User: The target is a (2Fe-2S)-binding protein from Solitalea, possibly just one domain of it.

Target sequence: MAEKWIRIDSIEWIKTDVAQNYSIGISIINGRKVCIVKTGEELHAVQNSCPHAGGNLSHGWMEENMLICPIHRHKYNLLTGRGAEQQGDCLKTYELKQTDEGVFIKFTRSFLNPFNWFK

Starting binder, a helical miniprotein of 67 residues: SEDELSDIMQDAMIYLHDNGLLEPDSRQKRQMREAKEEALAKYAATGQSEEEILREFERIAKRILAQ

The predicted pose of the binder on its target:
Amino acid sequence: MAEKWIRIDSIEWIKTDVAQNYSIGISIINGRKVCIVKTGEELHAVQNSCPHAGGNLSHGWMEENMLICPIHRHKYNLLTGRGAEQQGDCLKTYELKQTDEGVFIKFTRSFLNPFNWFK
Amino acid sequence: SEDELSDIMQDAMIYLHDNGLLEPDSRQKRQMREAKEEALAKYAATGQSEEEILREFERIAKRILAQ
Repeated sequence: MAEKWIRIDSIEWIKTDVAQNYSIGISIINGRKVCIVKTGEELHAVQNSCPHAGGNLSHGWMEENMLICPIHRHKYNLLTGRGAEQQGDCLKTYELKQTDEGVFIKFTRSFLNPFNWFK
Repeated sequence: SEDELSDIMQDAMIYLHDNGLLEPDSRQKRQMREAKEEALAKYAATGQSEEEILREFERIAKRILAQ
């Protein structure tokens, strides 16, 4: 299976915290909601739906390197996706590359097409 | 690889959730997670190709979603 880099066309920035130097936004890429977090000059991408109860992670906040879901305050390490101690869950992270032509997100190419699963 | 299979199946489930087609605290969500775990276990145990594993997962997923 091959890897595919997709250009992020736009990011809707939802929250900017100047004091803690981060921003949280959302982008929709091929029907997937991706939460984008900017910390300083770095960008991080994770699934937007909280693995616990489906909360909108882009409406959460950061505490150090932990992204906090606004619903039940489940916490996820932004770099590894690992949930906080005792949560037993994990957040999918996406690889990004920043280039002169834009920001790209890596998806694993697959023949699975869930768009067609409801015909 | 096993990691690639897991990633592909998880991406499909995220797509379904993000589009309102799979509720996070539902029986269907539990069934989909179980199907993914069984697919990975079968891959590890039998040496079936990644394509065979993914086609079986897709067939099972469609059945779960039709309930």

What is the site like?

Advisor: It is mostly loops, including the target's Ser49 to Gly55, Lys92 and a largely hydrophobic tail from Arg109 to Phe118. Strands contribute Arg32, Lys33 and Gln47. Every structure here, and every gain, loss or tie, is a computational estimate rather than a measurement.

User: Assess whether glutamine in place of the binder's Arg33, with lysine in place of Glu37, damages binding.

Advisor: It doesn't; predicted binding improves, and this mutant becomes the incumbent. Both positions lie in helix 2 and make no lasting target contact before or after. Elsewhere, the binder's Glu50 leaves the target's Met1, and its Phe57 leaves Leu112. These contacts don't explain the gain, and neither mutation can be credited alone.

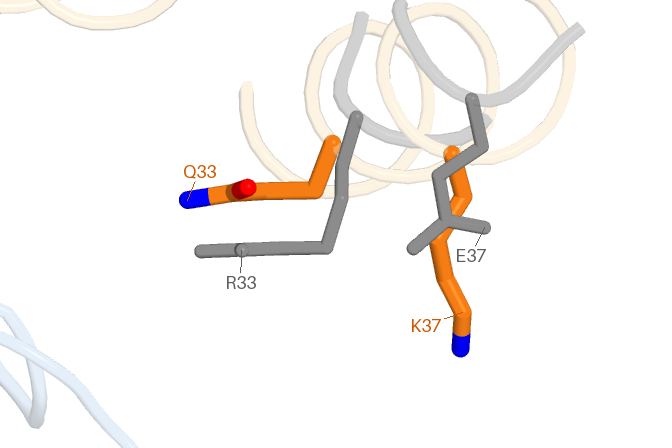
Glutamine in place of Arg33 and lysine in place of Glu37, with no target residue near enough to draw; close-ups show old side chains gray, new ones orange and target residues blue. Each close-up shows one of several predicted models, with close polar atoms joined by dashes; the description keeps to bonds found in a majority of the models.

User: Do aspartate in place of Glu51 and phenylalanine in place of Ala61 make a weaker binder?

Advisor: Yes, a weaker one in the prediction. In the incumbent, these helix 3 residues rest against the target's Phe111 and Trp117 respectively. The mutant cannot be placed reliably. A large ring may crowd Trp117, but the shorter acid could also be responsible.

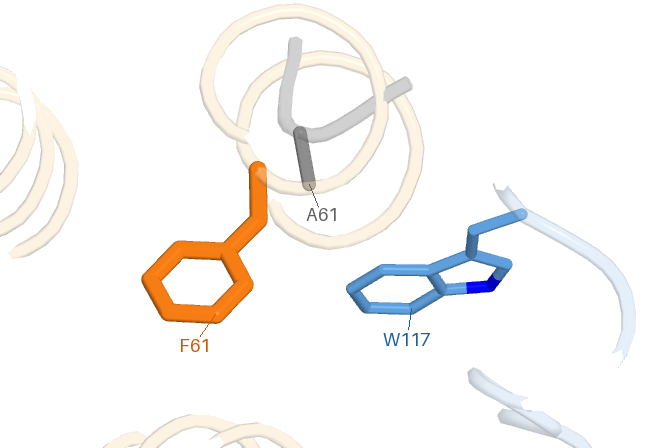
Phenylalanine in place of Ala61, overlaid on the earlier pose beside the target's Trp117.

User: Does glutamate in place of Asp11 leave affinity intact?

Advisor: No, predicted affinity drops. From helix 1, Asp11 forms salt bridges with the target's Arg32 and Arg109 and lies against Lys92. With glutamate, the binder's position becomes uncertain. The charge is unchanged, so the extra methylene probably puts the carboxylate at an awkward distance from these basic partners.

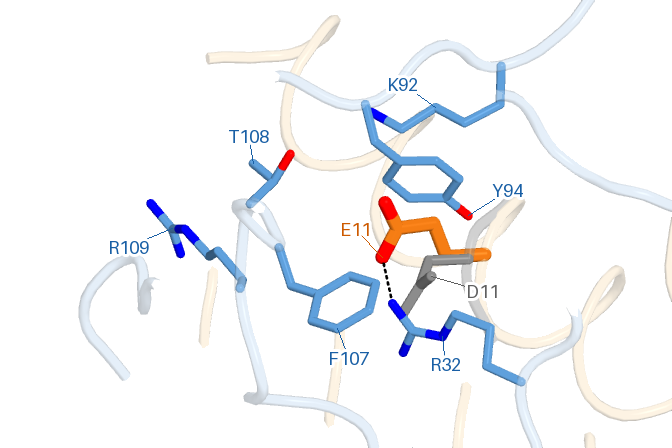
Glutamate in place of Asp11, with the target's Arg32, Lys92 and Arg109.

User: Assess whether glutamate in place of Pro24 harms binding.

Advisor: It doesn't; modelled binding is stable, and the incumbent stays. Pro24, in the loop after helix 1, only grazes the target's Ala53 and Gly54. Glutamate fits against them more closely but gains no salt bridge, which may be why it brings no clear benefit.

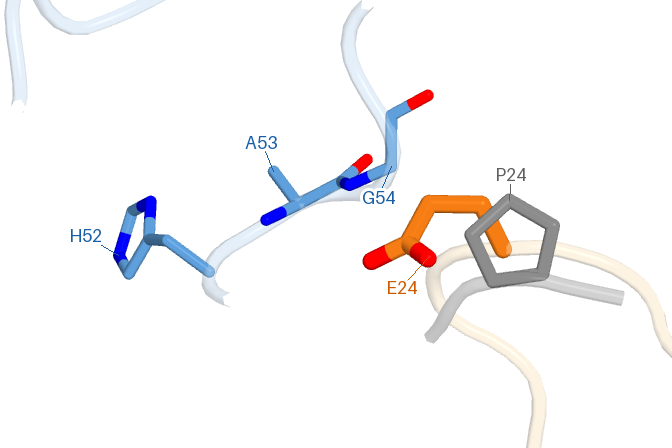
Glutamate in place of Pro24, near the target's His52, Ala53 and Gly54.

User: Is the binder weaker with tyrosine in place of Leu21 and isoleucine in place of Glu51?

Advisor: Yes, it is predicted to be weaker. Leu21, in the same loop, touches the target's Phe118, while Glu51 touches Phe111. More hydrophobic bulk might seem to suit those rings, yet no dependable binding arrangement emerges. Both mutants that alter Glu51 lose ground, but each carries another mutation, so the cause remains open.

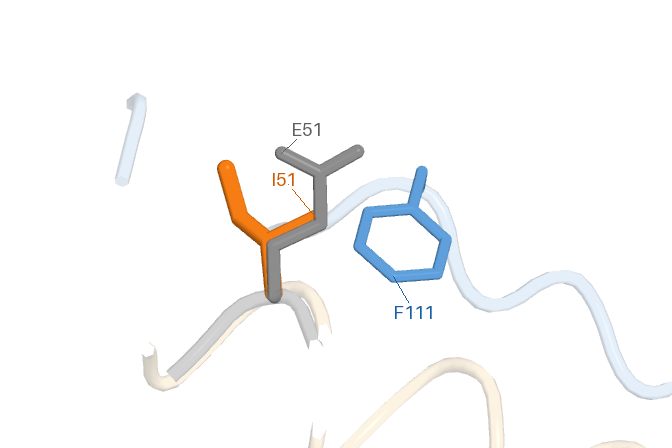
Isoleucine in place of Glu51, overlaid on the earlier pose beside the target's Phe111.

User: Does affinity survive asparagine in place of Tyr15?

Advisor: No, computed affinity drops steeply. Tyr15 projects from helix 1 onto the target's Gly31, Arg32, Pro114 and Phe115, and the mutant has no well-defined placement. The ring appears to bridge separate stretches of the target, a surface that a small polar amide cannot cover.

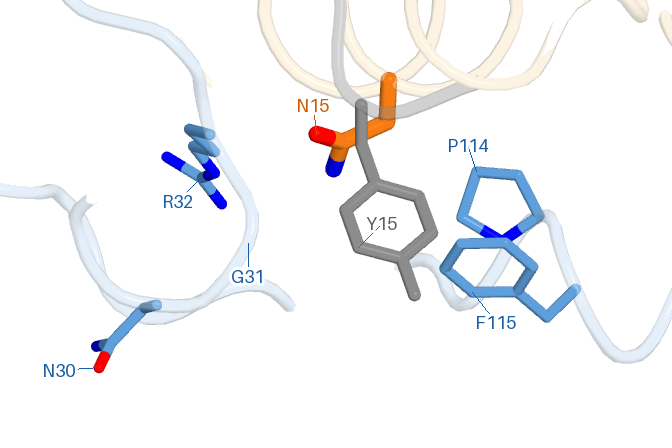
Asparagine in place of Tyr15, with the target's Gly31, Arg32, Pro114 and Phe115.

User: Assess whether tyrosine in place of Asp7 damages binding.

Advisor: It does; predicted binding suffers. Asp7, early in helix 1, makes a salt bridge with the target's Lys92. Tyrosine cannot supply that negative charge, a plausible reason for the loss, though the mutant's placement is too uncertain to show what the ring touches.

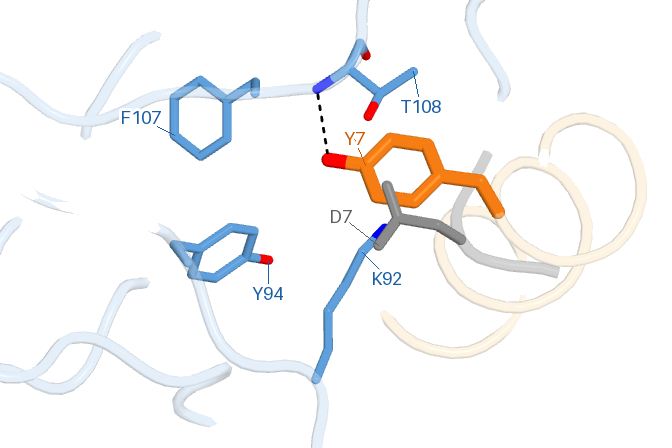
Tyrosine in place of Asp7, near the target's Lys92, Tyr94, Phe107 and Thr108.

User: Does histidine in place of Lys29 make this a weaker binder?

Advisor: Not weaker; far stronger, by prediction, and this mutant is the new incumbent. Lys29, in helix 2, merely brushes the target's Pro51. Histidine hydrogen-bonds to the backbone of His52 and lies against Ala53. The binder also shifts: its Asp25 makes a backbone-to-backbone hydrogen bond with Ala53, and Gln33, introduced earlier, bonds to the backbone of Pro51 and His52. A compact ring with polar nitrogens seems to suit this exposed backbone better than a long, flexible lysine.

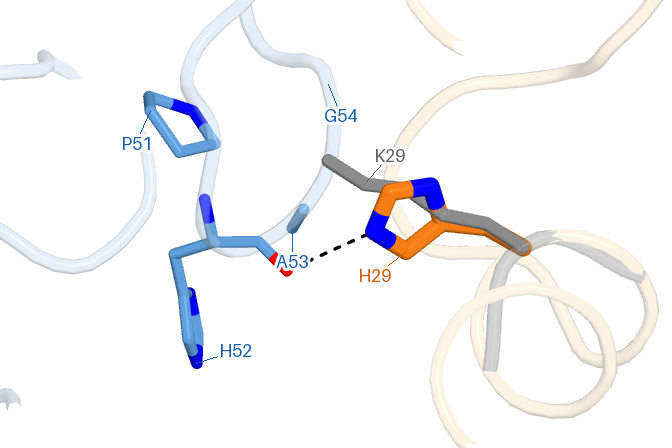
Histidine in place of Lys29, with the old binder overlaid on the new pose beside the target's Pro51 to Gly54.

User: Does histidine in place of Ala61 leave affinity intact?

Advisor: No, expected affinity falls. In the shifted incumbent, Ala61 has no persistent target contact. Histidine reaches the target's Phe115, as does the binder's Leu16, and Ile8 and Tyr15 gain contacts too. However, Leu16 loses Phe118 and Glu58 loses Trp117. Together with the earlier phenylalanine mutant, this suggests that a ring here disturbs the fit against the tail.

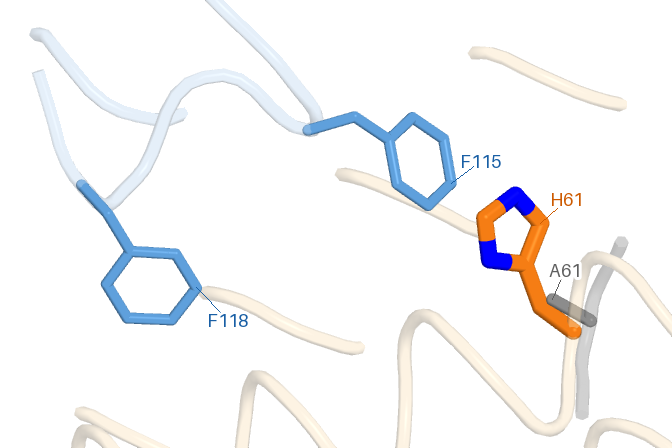
Histidine in place of Ala61, with the target's Phe115 and Phe118.

User: Assess whether asparagine in place of Asp7 hurts binding.

Advisor: It does; modelled binding declines. Asp7 now has both its salt bridge to the target's Lys92 and a hydrogen bond to Ser110. Asparagine keeps neither, although the binder's Ile8 picks up Trp117. Since the amide has nearly the same shape, this result and the tyrosine one point to charge as what matters.

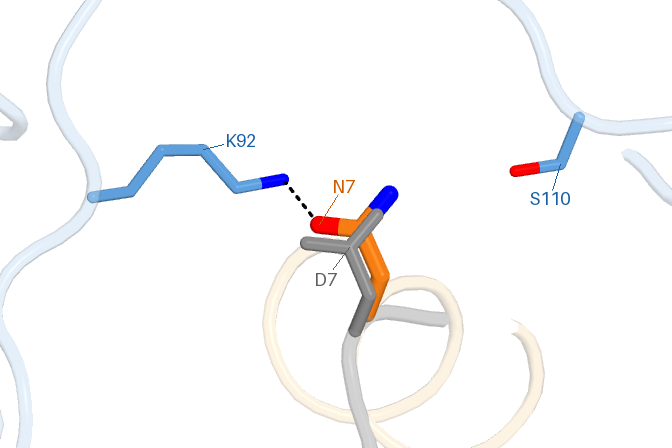
Asparagine in place of Asp7, with the target's Lys92 and Ser110.

User: Do leucine in place of Asp11 and glutamine in place of Asp18 weaken the binder?

Advisor: Yes, the prediction is much weaker. In the incumbent's helix 1, Asp11 pairs with the target's Lys92, while Asp18 lies against Lys33 and hydrogen-bonds to its backbone. The mutant finds no convincing way to sit on the target. Removing two acids from beside lysines is the likely cost, but their shares cannot be separated.

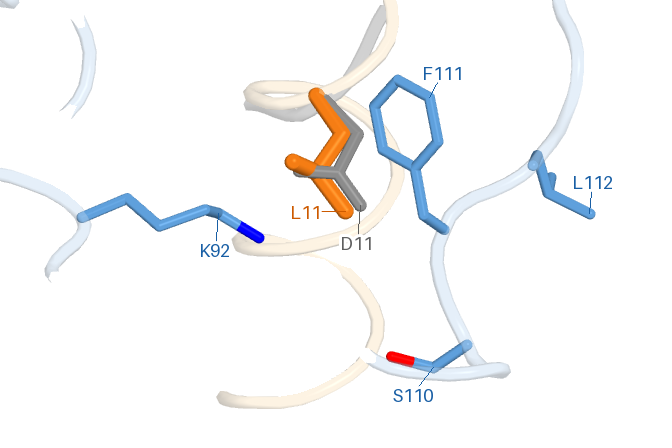
Leucine in place of Asp11, overlaid on the earlier pose near the target's Lys92, Ser110, Phe111 and Leu112.

User: Does phenylalanine in place of Tyr43 preserve affinity?

Advisor: Yes, predicted affinity is about the same, so the incumbent stays. Neither ring makes a sustained target contact from this helix 2 position, and the hydroxyl seems dispensable. The binder's Gln10 gains a contact with the target's Lys92, without evident benefit.

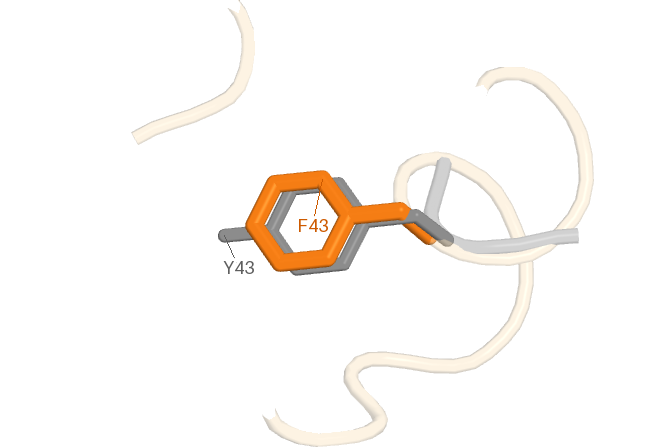
Phenylalanine in place of Tyr43, with no target residue near enough to draw.

User: Assess whether asparagine in place of Ile14, with valine in place of Pro24, damages binding.

Advisor: It does; computed binding suffers badly. Ile14, in helix 1, rests on the target's Gln47, whereas asparagine meets Ser49. Valine extends the loop's contact from Gly54 to Gly55 and Ile71. The binder's Asp11 gains a salt bridge to Arg109 and Asp25 a hydrogen bond to His72, but Gln10 loses its bond to Gln47 and His17 leaves Ser49. Since Pro24 tolerates glutamate, losing the isoleucine is the likelier cause, though valine is untested alone.

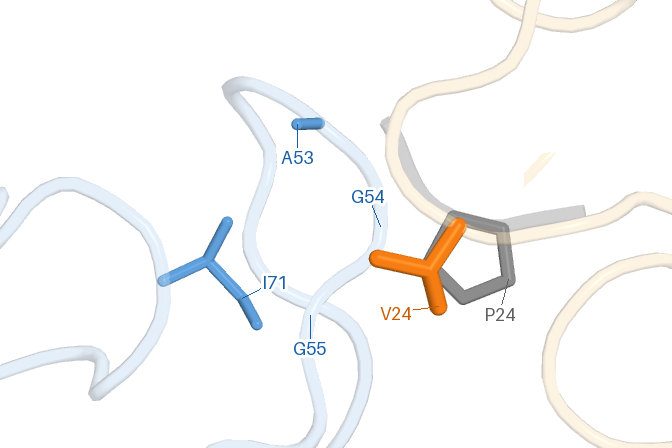
Valine in place of Pro24, with the target's Ala53, Gly54, Gly55 and Ile71.

User: Is the binder weaker with leucine in place of Ile14?

Advisor: Yes, far weaker in the prediction. Leucine still touches the target's Gln47 and adds Arg32, while the binder's Asn19 gains a hydrogen bond to the backbone of Gly31. Those additions don't account for the loss. As the two side chains are isomers, the fit may depend on isoleucine's branching close to the backbone.

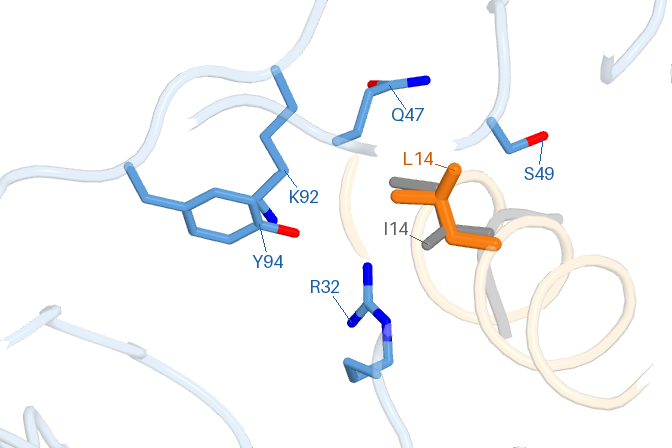
Leucine in place of Ile14, with the target's Arg32, Gln47, Ser49 and Lys92.

User: Do tyrosine in place of Pro24 and tryptophan in place of Glu58 leave affinity intact?

Advisor: No, modelled affinity falls sharply. Where proline touches the target's Gly54, tyrosine also covers Ser49, Pro51 and Ala53 and hydrogen-bonds to Gln47 and Ser49. In helix 3, Glu58 lies against Trp117; tryptophan adds Pro114 and Phe115, bonding to the Pro114 backbone. The binder shifts, however, breaking its hydrogen bonds from Gln10 to Gln47 and from Asp25 to Ala53, and parting Leu16 from Phe118. Either ring, or both, may push it out of a better position.

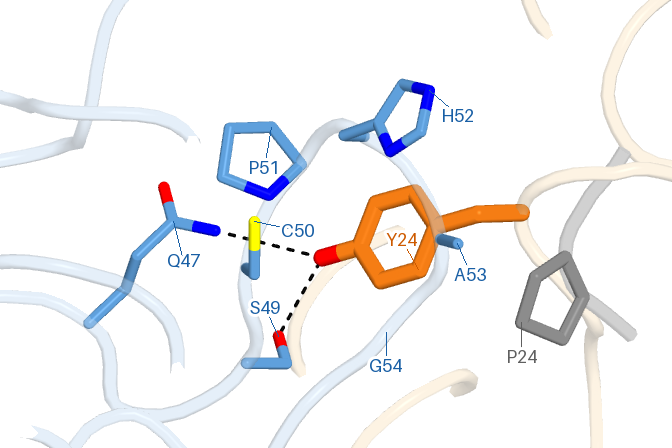
Tyrosine in place of Pro24, with the old binder overlaid on the new pose near the target's Gln47 and Ser49 to Gly54.

User: Assess whether alanine in place of Glu58 damages binding.

Advisor: It doesn't; predicted binding improves, and this mutant takes over as incumbent. Glutamate's contact with the target's Trp117 gives way to only faint contact with Pro114, Phe115 and Trp117. The binder's Ile8 gains Arg109 and Trp117, and Asp11 gains a salt bridge to Arg109, although Leu16 loses Phe118. A small, uncharged side chain may let the hydrophobic tail settle better, which also fits the tryptophan mutant's poor showing.

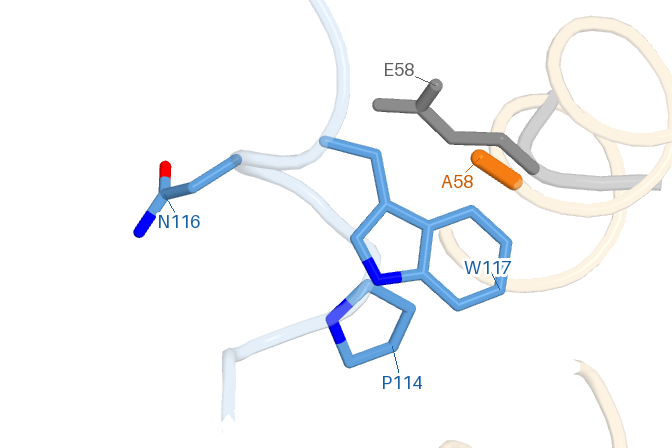
Alanine in place of Glu58, with the target's Pro114, Asn116 and Trp117.

User: Which design is best overall, and what does this target want?

Advisor: The best carries histidine in place of Lys29, glutamine in place of Arg33, lysine in place of Glu37 and alanine in place of Glu58. It is predicted to bind far better than the start, with a confidently modelled interface.

Its sequence: SEDELSDIMQDAMIYLHDNGLLEPDSRQHRQMQEAKKEALAKYAATGQSEEEILREFARIAKRILAQ

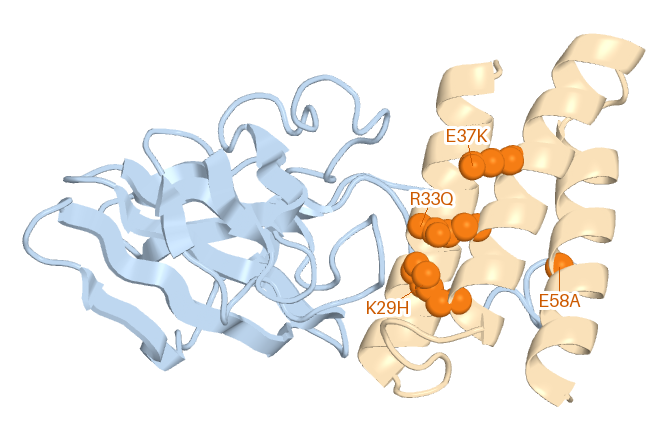
The final complex, with the target pale blue, the binder pale orange and side chains that differ from the start as orange spheres.

On the binder's helix 1, the predictions favor short acids, Asp7 and Asp11, facing the target's Lys92 and Arg109. They favor Ile14 against Gln47, Lys92 and Phe111, and the aromatic Tyr15, which now lies along Phe111 to Pro114. Asp18 holds the target's Lys33 backbone, though its own contribution is not isolated.

At the target's Pro51 to Ala53, they favor partners for backbone hydrogen bonds: the binder's His29, supported by Gln33 and the Asp25 backbone. Against the hydrophobic tail, where the binder's Ile8, Leu54, Phe57 and Leu65 sit, they favor small alanines at positions 58 and 61.

The predictions argue against neutralizing Asp7, lengthening Asp11, reshaping Ile14, trading Tyr15 for a small polar residue or putting rings at position 61. Extra contacts are a poor guide here, since several mutants gain them and are still predicted to bind worse.